The target is a GFA family protein from the Rhizobium/Agrobacterium group.

Target sequence: MAPRLGGCLCGNVRYAAVGEPVSVSICHCASCRKSAGAPSVAWAVYALGDFRITKGAMTVYASSSGVQRGHCGACGTCLTFYELGEETIDITLASLDDPDQLCPTKEIWLSHRLPWEVVSRERSGFEECSPPSD

Starting binder sequence: DEALRRRAIEVLDRAGARAGMSEAERRWINISFSGYIDDPERARLMLDLGDPRAAQIRRDLERYARQVNPAFLEAFKEEARR

Predicted structure:
Amino acid sequence: MAPRLGGCLCGNVRYAAVGEPVSVSICHCASCRKSAGAPSVAWAVYALGDFRITKGAMTVYASSSGVQRGHCGACGTCLTFYELGEETIDITLASLDDPDQLCPTKEIWLSHRLPWEVVSRERSGFEECSPPSD
Amino acid sequence: DEALRRRAIEVLDRAGARAGMSEAERRWINISFSGYIDDPERARLMLDLGDPRAAQIRRDLERYARQVNPAFLEAFKEEARR
């Protein structure tokens, strides 16, 4: 299958994601908001083996136990969220070249949602993260 | 080309091990730097950080080490040395 391509604002960091995402969601948690400087962040979740940096290198911030947030060191674009040892990686939907080809189906961490945010009733909503995998 | 790629992967992995990084951490470094590893010219420069054309690669390695593992940069230089 043809990969979906994306990257940072300045073009220094590029990536490819093969196939379809496992899920597409919007996160309202404080960490995502601060990391991106945004009221919420849309993520496309891929199998780790389906994701590859194709140009440059990410700068990584180790934000909490095992969590790695990738971004462009030159322009600051947030690109990835990855928990060490997991088999999936989250890619910021907005950093894809064609982000409108994917549509979020759920919203998570609604308990941390800013009060002026309007949340669509067409998406499944979770007060915290989606149910954890065992 | 393929030999350069394999050498760059090997140097990154051994540097991570020398710096005490787990297998998961070493896998993540490979992913984070795959844009350099998969380009033969960049892989060559990654293995020769003294080359002026490697300045951006050197900066990225320094930044990674500063933010994630301070021992990694020296470990990388030692493993790349021939």
């Amino acid at each position: 299958m043809a990969p979906r391509l994306g990257g940072c604002l300045c073009g220094n960091v590029r990536y490819a994601a093969v196939g379809e995402p496992v899920s597409v969601s919007i996160c309202h948690c404080a960490s995502c908001r601060k990391s991106a400087g945004a009221p919420s962040v849309a993520w496309a979740v891929y199998a780790l083996g389906d994701f590859r940096i194709t140009k440059g290198a990410m700068t990584v911030y180790a934000s909490s136990s095992g969590v790695q947030r990738g971004h462009c060191g030159a322009c600051g674009t947030c690109l990835t969220f990855y928990e060490l040892g997991e088999e999936t990686i989250d890619i910021t939907l907005a950093s894809l070249d064609d982000p409108d080809q994917l549509c979020p189906t759920k919203e998570i961490w609604l308990s941390h949602r800013l009060p002026w945010e309007v949340v669509s009733r067409e998406r499944s909503g979770f007060e915290e993260c989606s149910p954890p995998s065992d | 080309d393929e030999a350069l790629r394999r050498r760059a992967i090997e140097v990154l992995d051994r540097a991570g091990a020398r710096a005490g990084m787990s297998e998961a951490e070493r896998r993540w470094i490979n992913i984070s730097f795959s844009g350099y590893i998969d380009d033969p010219e960049r892989a060559r420069l990654m293995l020769d950080l003294g080359d002026p054309r490697a300045a951006q690669i050197r900066r990225d390695l320094e930044r990674y080490a500063r933010q994630v593992n301070p021992a990694f940069l020296e470990a990388f230089k030692e493993e790349a040395r021939r």

The structures and binding effects described here all come from prediction, not measurement.

The first step is W28L, in the binder's second helix, where Trp28 lies against Met58, Val60, Gln68, Tyr82, Leu84 and Ile89 of the target. Predicted binding is stronger, and this design becomes the current lead. Leucine keeps only the contacts with Gln68 and Tyr82, while binder Ser32 gains packing on Met58 and binder Arg27 and Arg63 lose interactions with Leu48 and Thr59, respectively. The smaller side chain may let the helix settle more comfortably, despite touching less of the target.

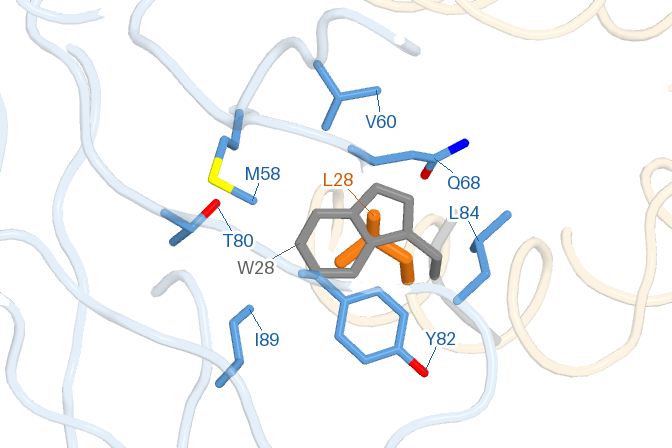
W28L, with the old side chain in gray, the new one in orange and target residues, including Met58, Gln68 and Tyr82, in blue. Throughout, dashed lines are the polar contacts of just the one model drawn; the text goes by what most predictions agree on, which may be fewer bonds.

Next comes L73F, in the fifth helix, where the binder's leucine has no lasting contact with the target. The predicted effect is neutral, and the current lead stays. Phenylalanine makes no steady contact either, so its extra surface probably has nothing to offer the interface.

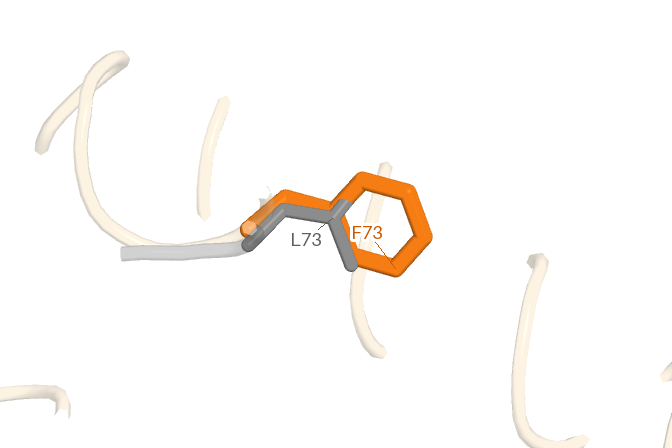
L73F, with no target residue near enough to show.

S32V replaces a second-helix serine that rests on target Met58 and shares a backbone-to-backbone hydrogen bond with it. The variant underperforms badly in silico. Valine still touches Met58, but the hydrogen bond is gone, suggesting that added bulk keeps the main chains from pairing.

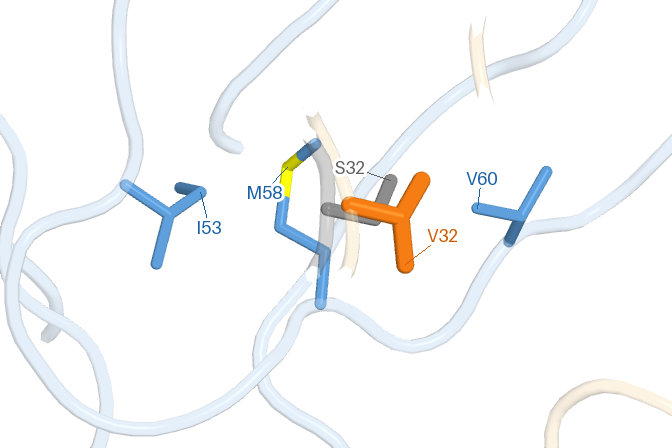
S32V beside target Ile53, Met58 and Val60.

S32L tests leucine in place of the same serine against Met58. Predicted binding is much weaker. Leucine meets target Val60 instead, and the backbone bond again disappears. Binder Leu28 also loses target Gln68, and binder Arg63 loses Thr59 and Gly73. Both substitutions point to a tight site that needs a small side chain.

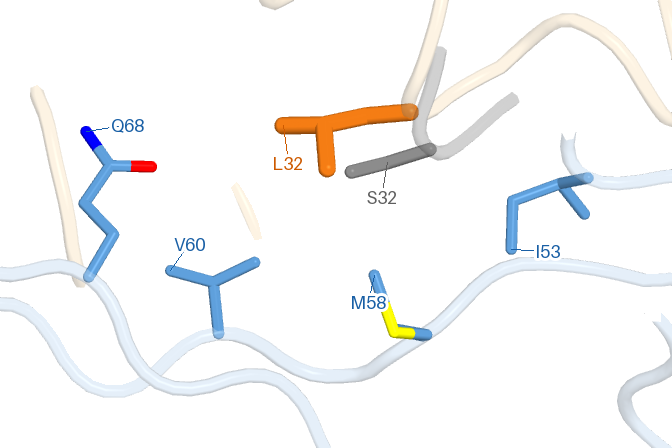
S32L with target Ile53, Met58, Val60 and Gln68.

Farther along the second helix, Y36L changes a tyrosine lying on the target loop residues Gly56 and Ala57. This is expected to hurt considerably. Leucine touches the same residues, so the contacts do not explain the loss, and the substitution is dropped.

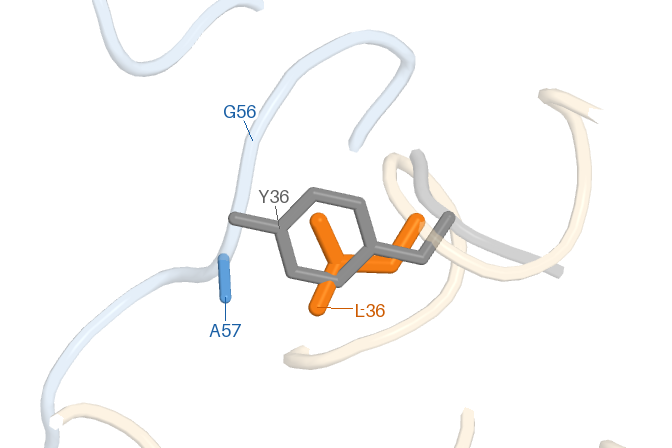
Y36L next to target Gly56 and Ala57.

L28I swaps the leucine that contacts target Gln68 and Tyr82 for its isomer. The predicted effect is strongly negative. Isoleucine holds on to Tyr82 but not Gln68. It branches closer to the backbone and suits a helix somewhat less well, so shape probably matters here as well as hydrophobicity.

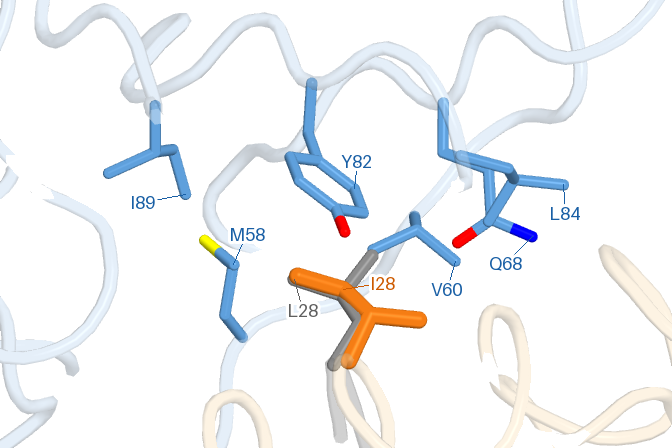
L28I among target residues including Val60, Gln68 and Tyr82.

A24M enlarges a second-helix alanine that sits against target Leu84. The design underperforms the current lead by a wide margin in silico. Methionine contacts Gly85 in place of Leu84, as though it were too long for the space the methyl group fills.

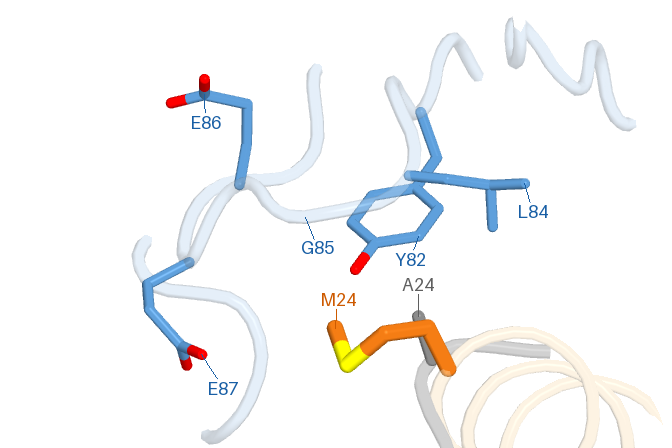
A24M near target Tyr82, Leu84, Gly85 and Glu87.

G35H adds a side chain to the second-helix glycine whose backbone hydrogen-bonds to that of target Ile53. Predicted binding becomes far weaker. Histidine preserves that bond, touches the stretch from Ile53 to Gly56 and bonds to the Thr54 backbone. However, binder Arg63 loses Thr59 and binder Tyr64 loses Val60. The local gains may come at the cost of shifting the fourth helix away from the target.

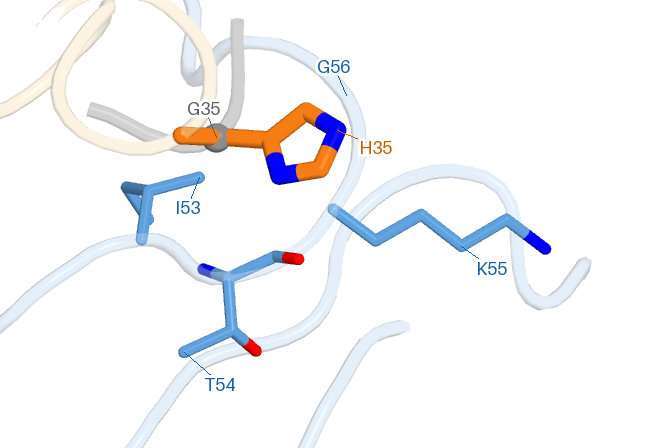
G35H alongside target Ile53, Thr54, Lys55 and Gly56.

In that fourth helix, V68Q replaces a valine that only grazes target Val60, Ala62 and Gln68 in the current lead. The substitution is expected to help, and it joins W28L in a new current lead. The binder's glutamine packs on Val60 and forms hydrogen bonds with both the Val60 backbone and the target's own Gln68. Binder Gln67 also takes over from Arg63 against Thr59. A longer side chain ending in an amide can evidently reach polar groups that valine cannot satisfy, which likely accounts for the gain.

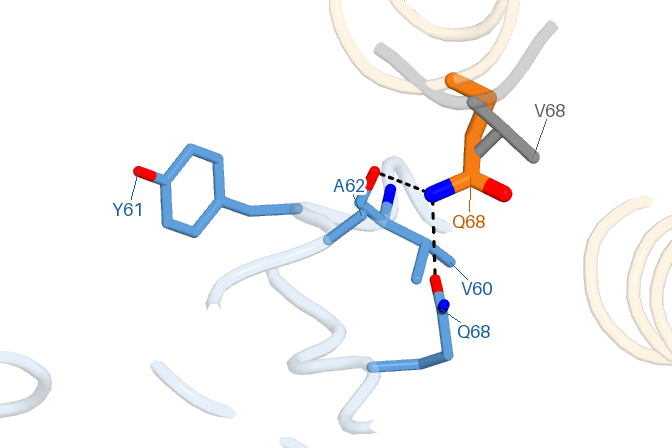
V68Q facing target Val60, Tyr61, Ala62 and Gln68.

A24G removes the methyl group that binder Ala24 places on target Leu84. It has a large negative predicted effect. Glycine scarcely reaches Tyr82 or Leu84. Farther off, binder Gln68 loses its bond to the Val60 backbone and binder Gln67 loses Tyr61, although Arg63 regains Thr59. With methionine also disfavored, alanine seems to be the size that fits, and it supports a helix better than glycine does.

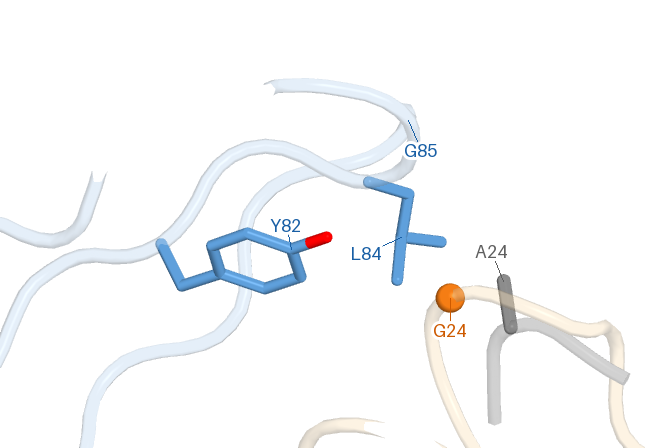
A24G with target Tyr82, Leu84 and Gly85.

In the first helix, R5L replaces an arginine whose positive charge lies near that of target Arg52. Predicted binding is weaker. Leucine removes the apparent repulsion but forms no stable target contact. The contacts leave this result unexplained, though the arginine may serve the binder's own structure.

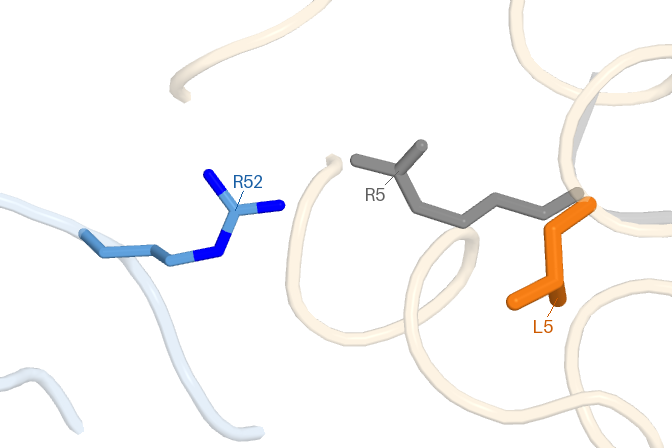
R5L and target Arg52.

I29A trims a second-helix isoleucine that makes no persistent contact with the target. The variant performs about equally in silico, so the current lead is retained. Alanine likewise stays clear of the target. Binder Gln67 trades packing on Tyr61 for a backbone bond with Ala62, while binder Gln68 trades its Val60 backbone bond for packing on Ala62. These exchanges may roughly cancel.

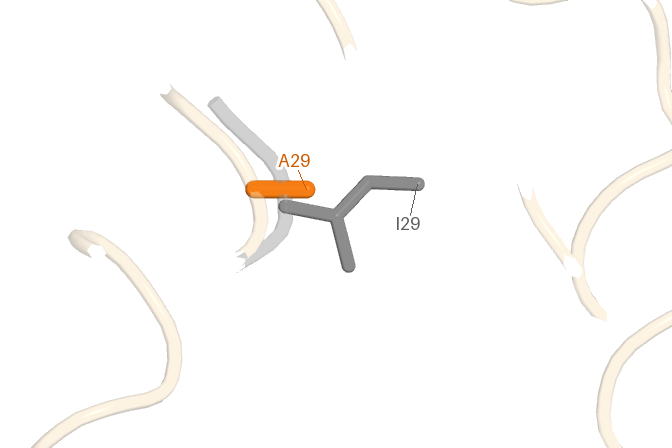
I29A, with no target residue close enough to be drawn.

The step F33A removes a second-helix aromatic ring that rests on target Ala57. This is expected to hurt greatly. The variant cannot be placed on the target with confidence, so its contacts are unknown. The ring may both cover Ala57 and support the binder's shape around it.

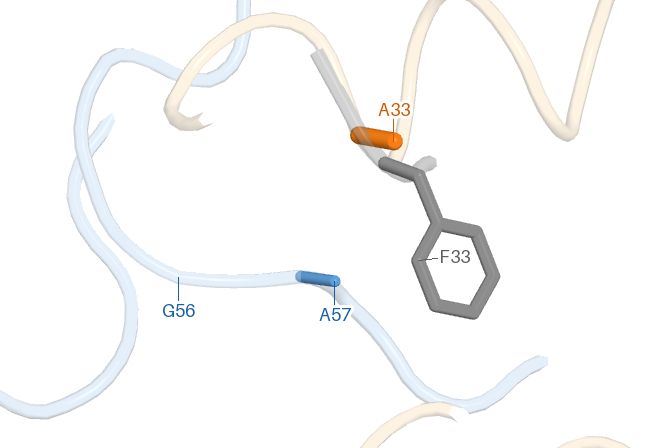
F33A by target Gly56 and Ala57.

Q68A shortens the binder glutamine that packs on Val60 and hydrogen-bonds to its backbone and to target Gln68. The predicted effect is negative. Alanine only brushes Val60 and Ala62, while binder Gln67 gives up Tyr61 and bonds to His71. Like valine, alanine is short and nonpolar, which supports the idea that reach and hydrogen bonding are what count here.

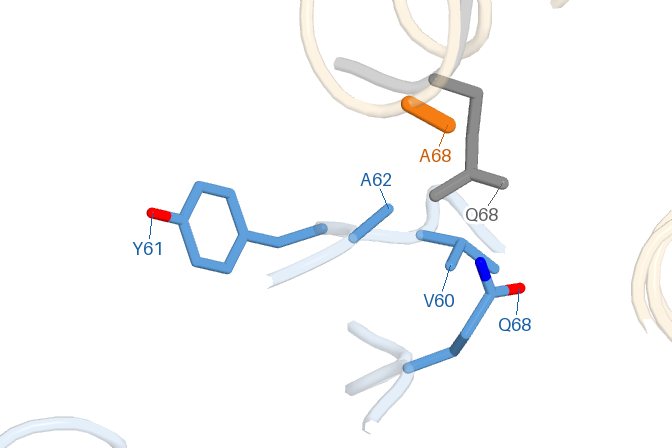
Binder Q68A opposite target Val60, Tyr61, Ala62 and Gln68.

R63Y changes a fourth-helix arginine that contacts target Gly73. It underperforms in silico. Tyrosine keeps Gly73, adds packing on Thr59 and forms a hydrogen bond to His71, but binder Gln67 loses Tyr61. The rigid ring may disturb its neighbors, although the contacts give no clear reason for the decline.

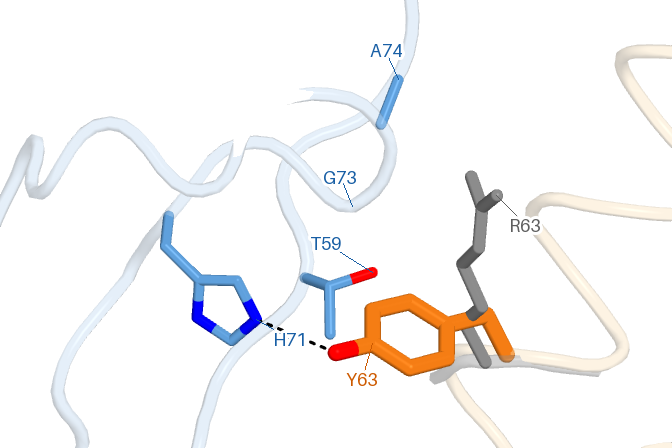
R63Y with target Thr59, His71, Gly73 and Ala74.

Also in the fourth helix, D60V replaces the binder aspartate that lies against target Ala57. Predicted binding is far weaker. No reliable bound arrangement emerges, so any explanation is tentative. Valine may be an awkward shape here, or the carboxylate may help organize this face of the binder.

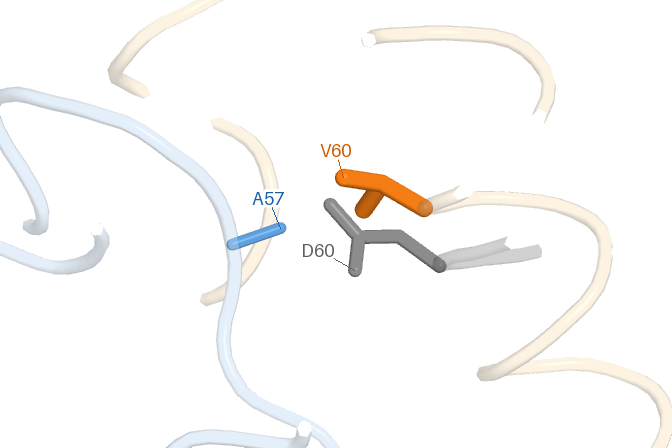
Binder D60V near target Ala57.

L28S puts a small polar residue where the binder's leucine packs against target Gln68 and Tyr82. The predicted effect is sharply negative. Serine hydrogen-bonds to target Gln68, and binder Ile31 picks up Tyr82. Meanwhile, binder Ala24 loses Leu84, Arg27 loses its salt bridge to Glu87, and Ser34 no longer packs on Arg52. A hydrogen bond apparently cannot replace the nonpolar bulk that seats this helix.

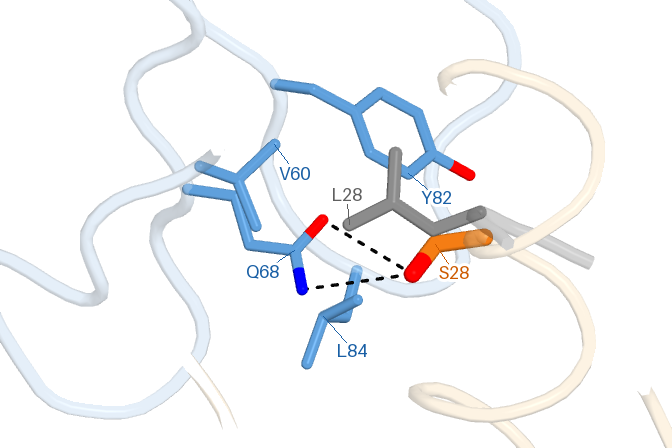
L28S amid target Val60, Gln68, Tyr82 and Leu84.

Y36F removes only the hydroxyl from the binder tyrosine on target Gly56 and Ala57. The change is expected to hurt severely and is not kept. Phenylalanine, like leucine, retains both contacts. Since both variants lack the hydroxyl, that group probably matters, perhaps within the binder, but the target contacts do not reveal how.

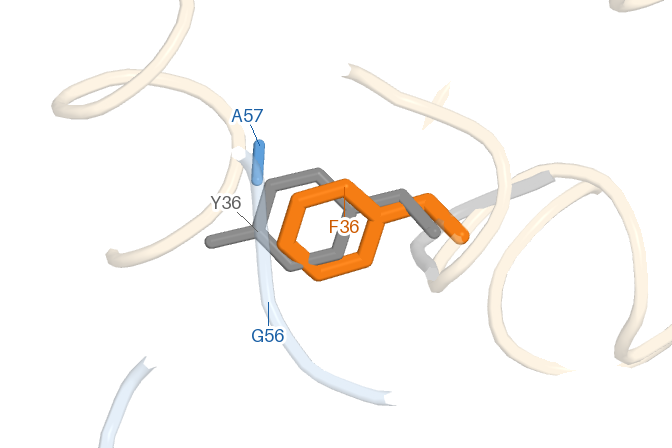
Y36F against target Gly56 and Ala57.

The best design overall is W28L/V68Q. Its predicted binding is much stronger than that of the starting binder, and its interface is modelled with confidence.

Final binder sequence: DEALRRRAIEVLDRAGARAGMSEAERRLINISFSGYIDDPERARLMLDLGDPRAAQIRRDLERYARQQNPAFLEAFKEEARR

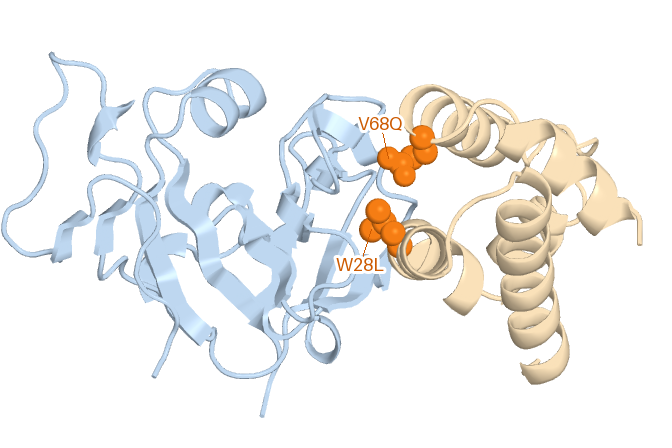
The final complex, with the target in pale blue, the binder in pale orange and the substituted side chains, Leu28 and Gln68, as orange spheres.

The predictions favor a binder whose second helix fits closely against this target. They prefer alanine at position 24 against Leu84, and leucine at 28 against target Gln68 and Tyr82, over the other residues tried. Small residues, Ser32 and Gly35, are favored where the binder's backbone pairs with Met58 and Ile53. Around the target's Gly56 and Ala57, the binder does best in silico with Phe33, Asp60 and Tyr36, hydroxyl included. In the fourth helix, position 68 favors a long polar side chain, glutamine, that reaches the Val60 backbone and target Gln68.

The modelled interface also includes salt bridges from binder Arg27 to Glu87 and from binder Asp38 to Arg52, along with packing of binder Ile31 on Leu48 and Phe51 and of binder Tyr64 on Val60, though no step tests these directly. The substitutions at binder positions 29 and 73 make little predicted difference, while Arg5 and Arg63 are preferred to their replacements. The predictions argue against adding bulk at 24, 32 or 35, stripping side chains back at 24, 28, 33 or 68, and judging a substitution by its new contacts alone.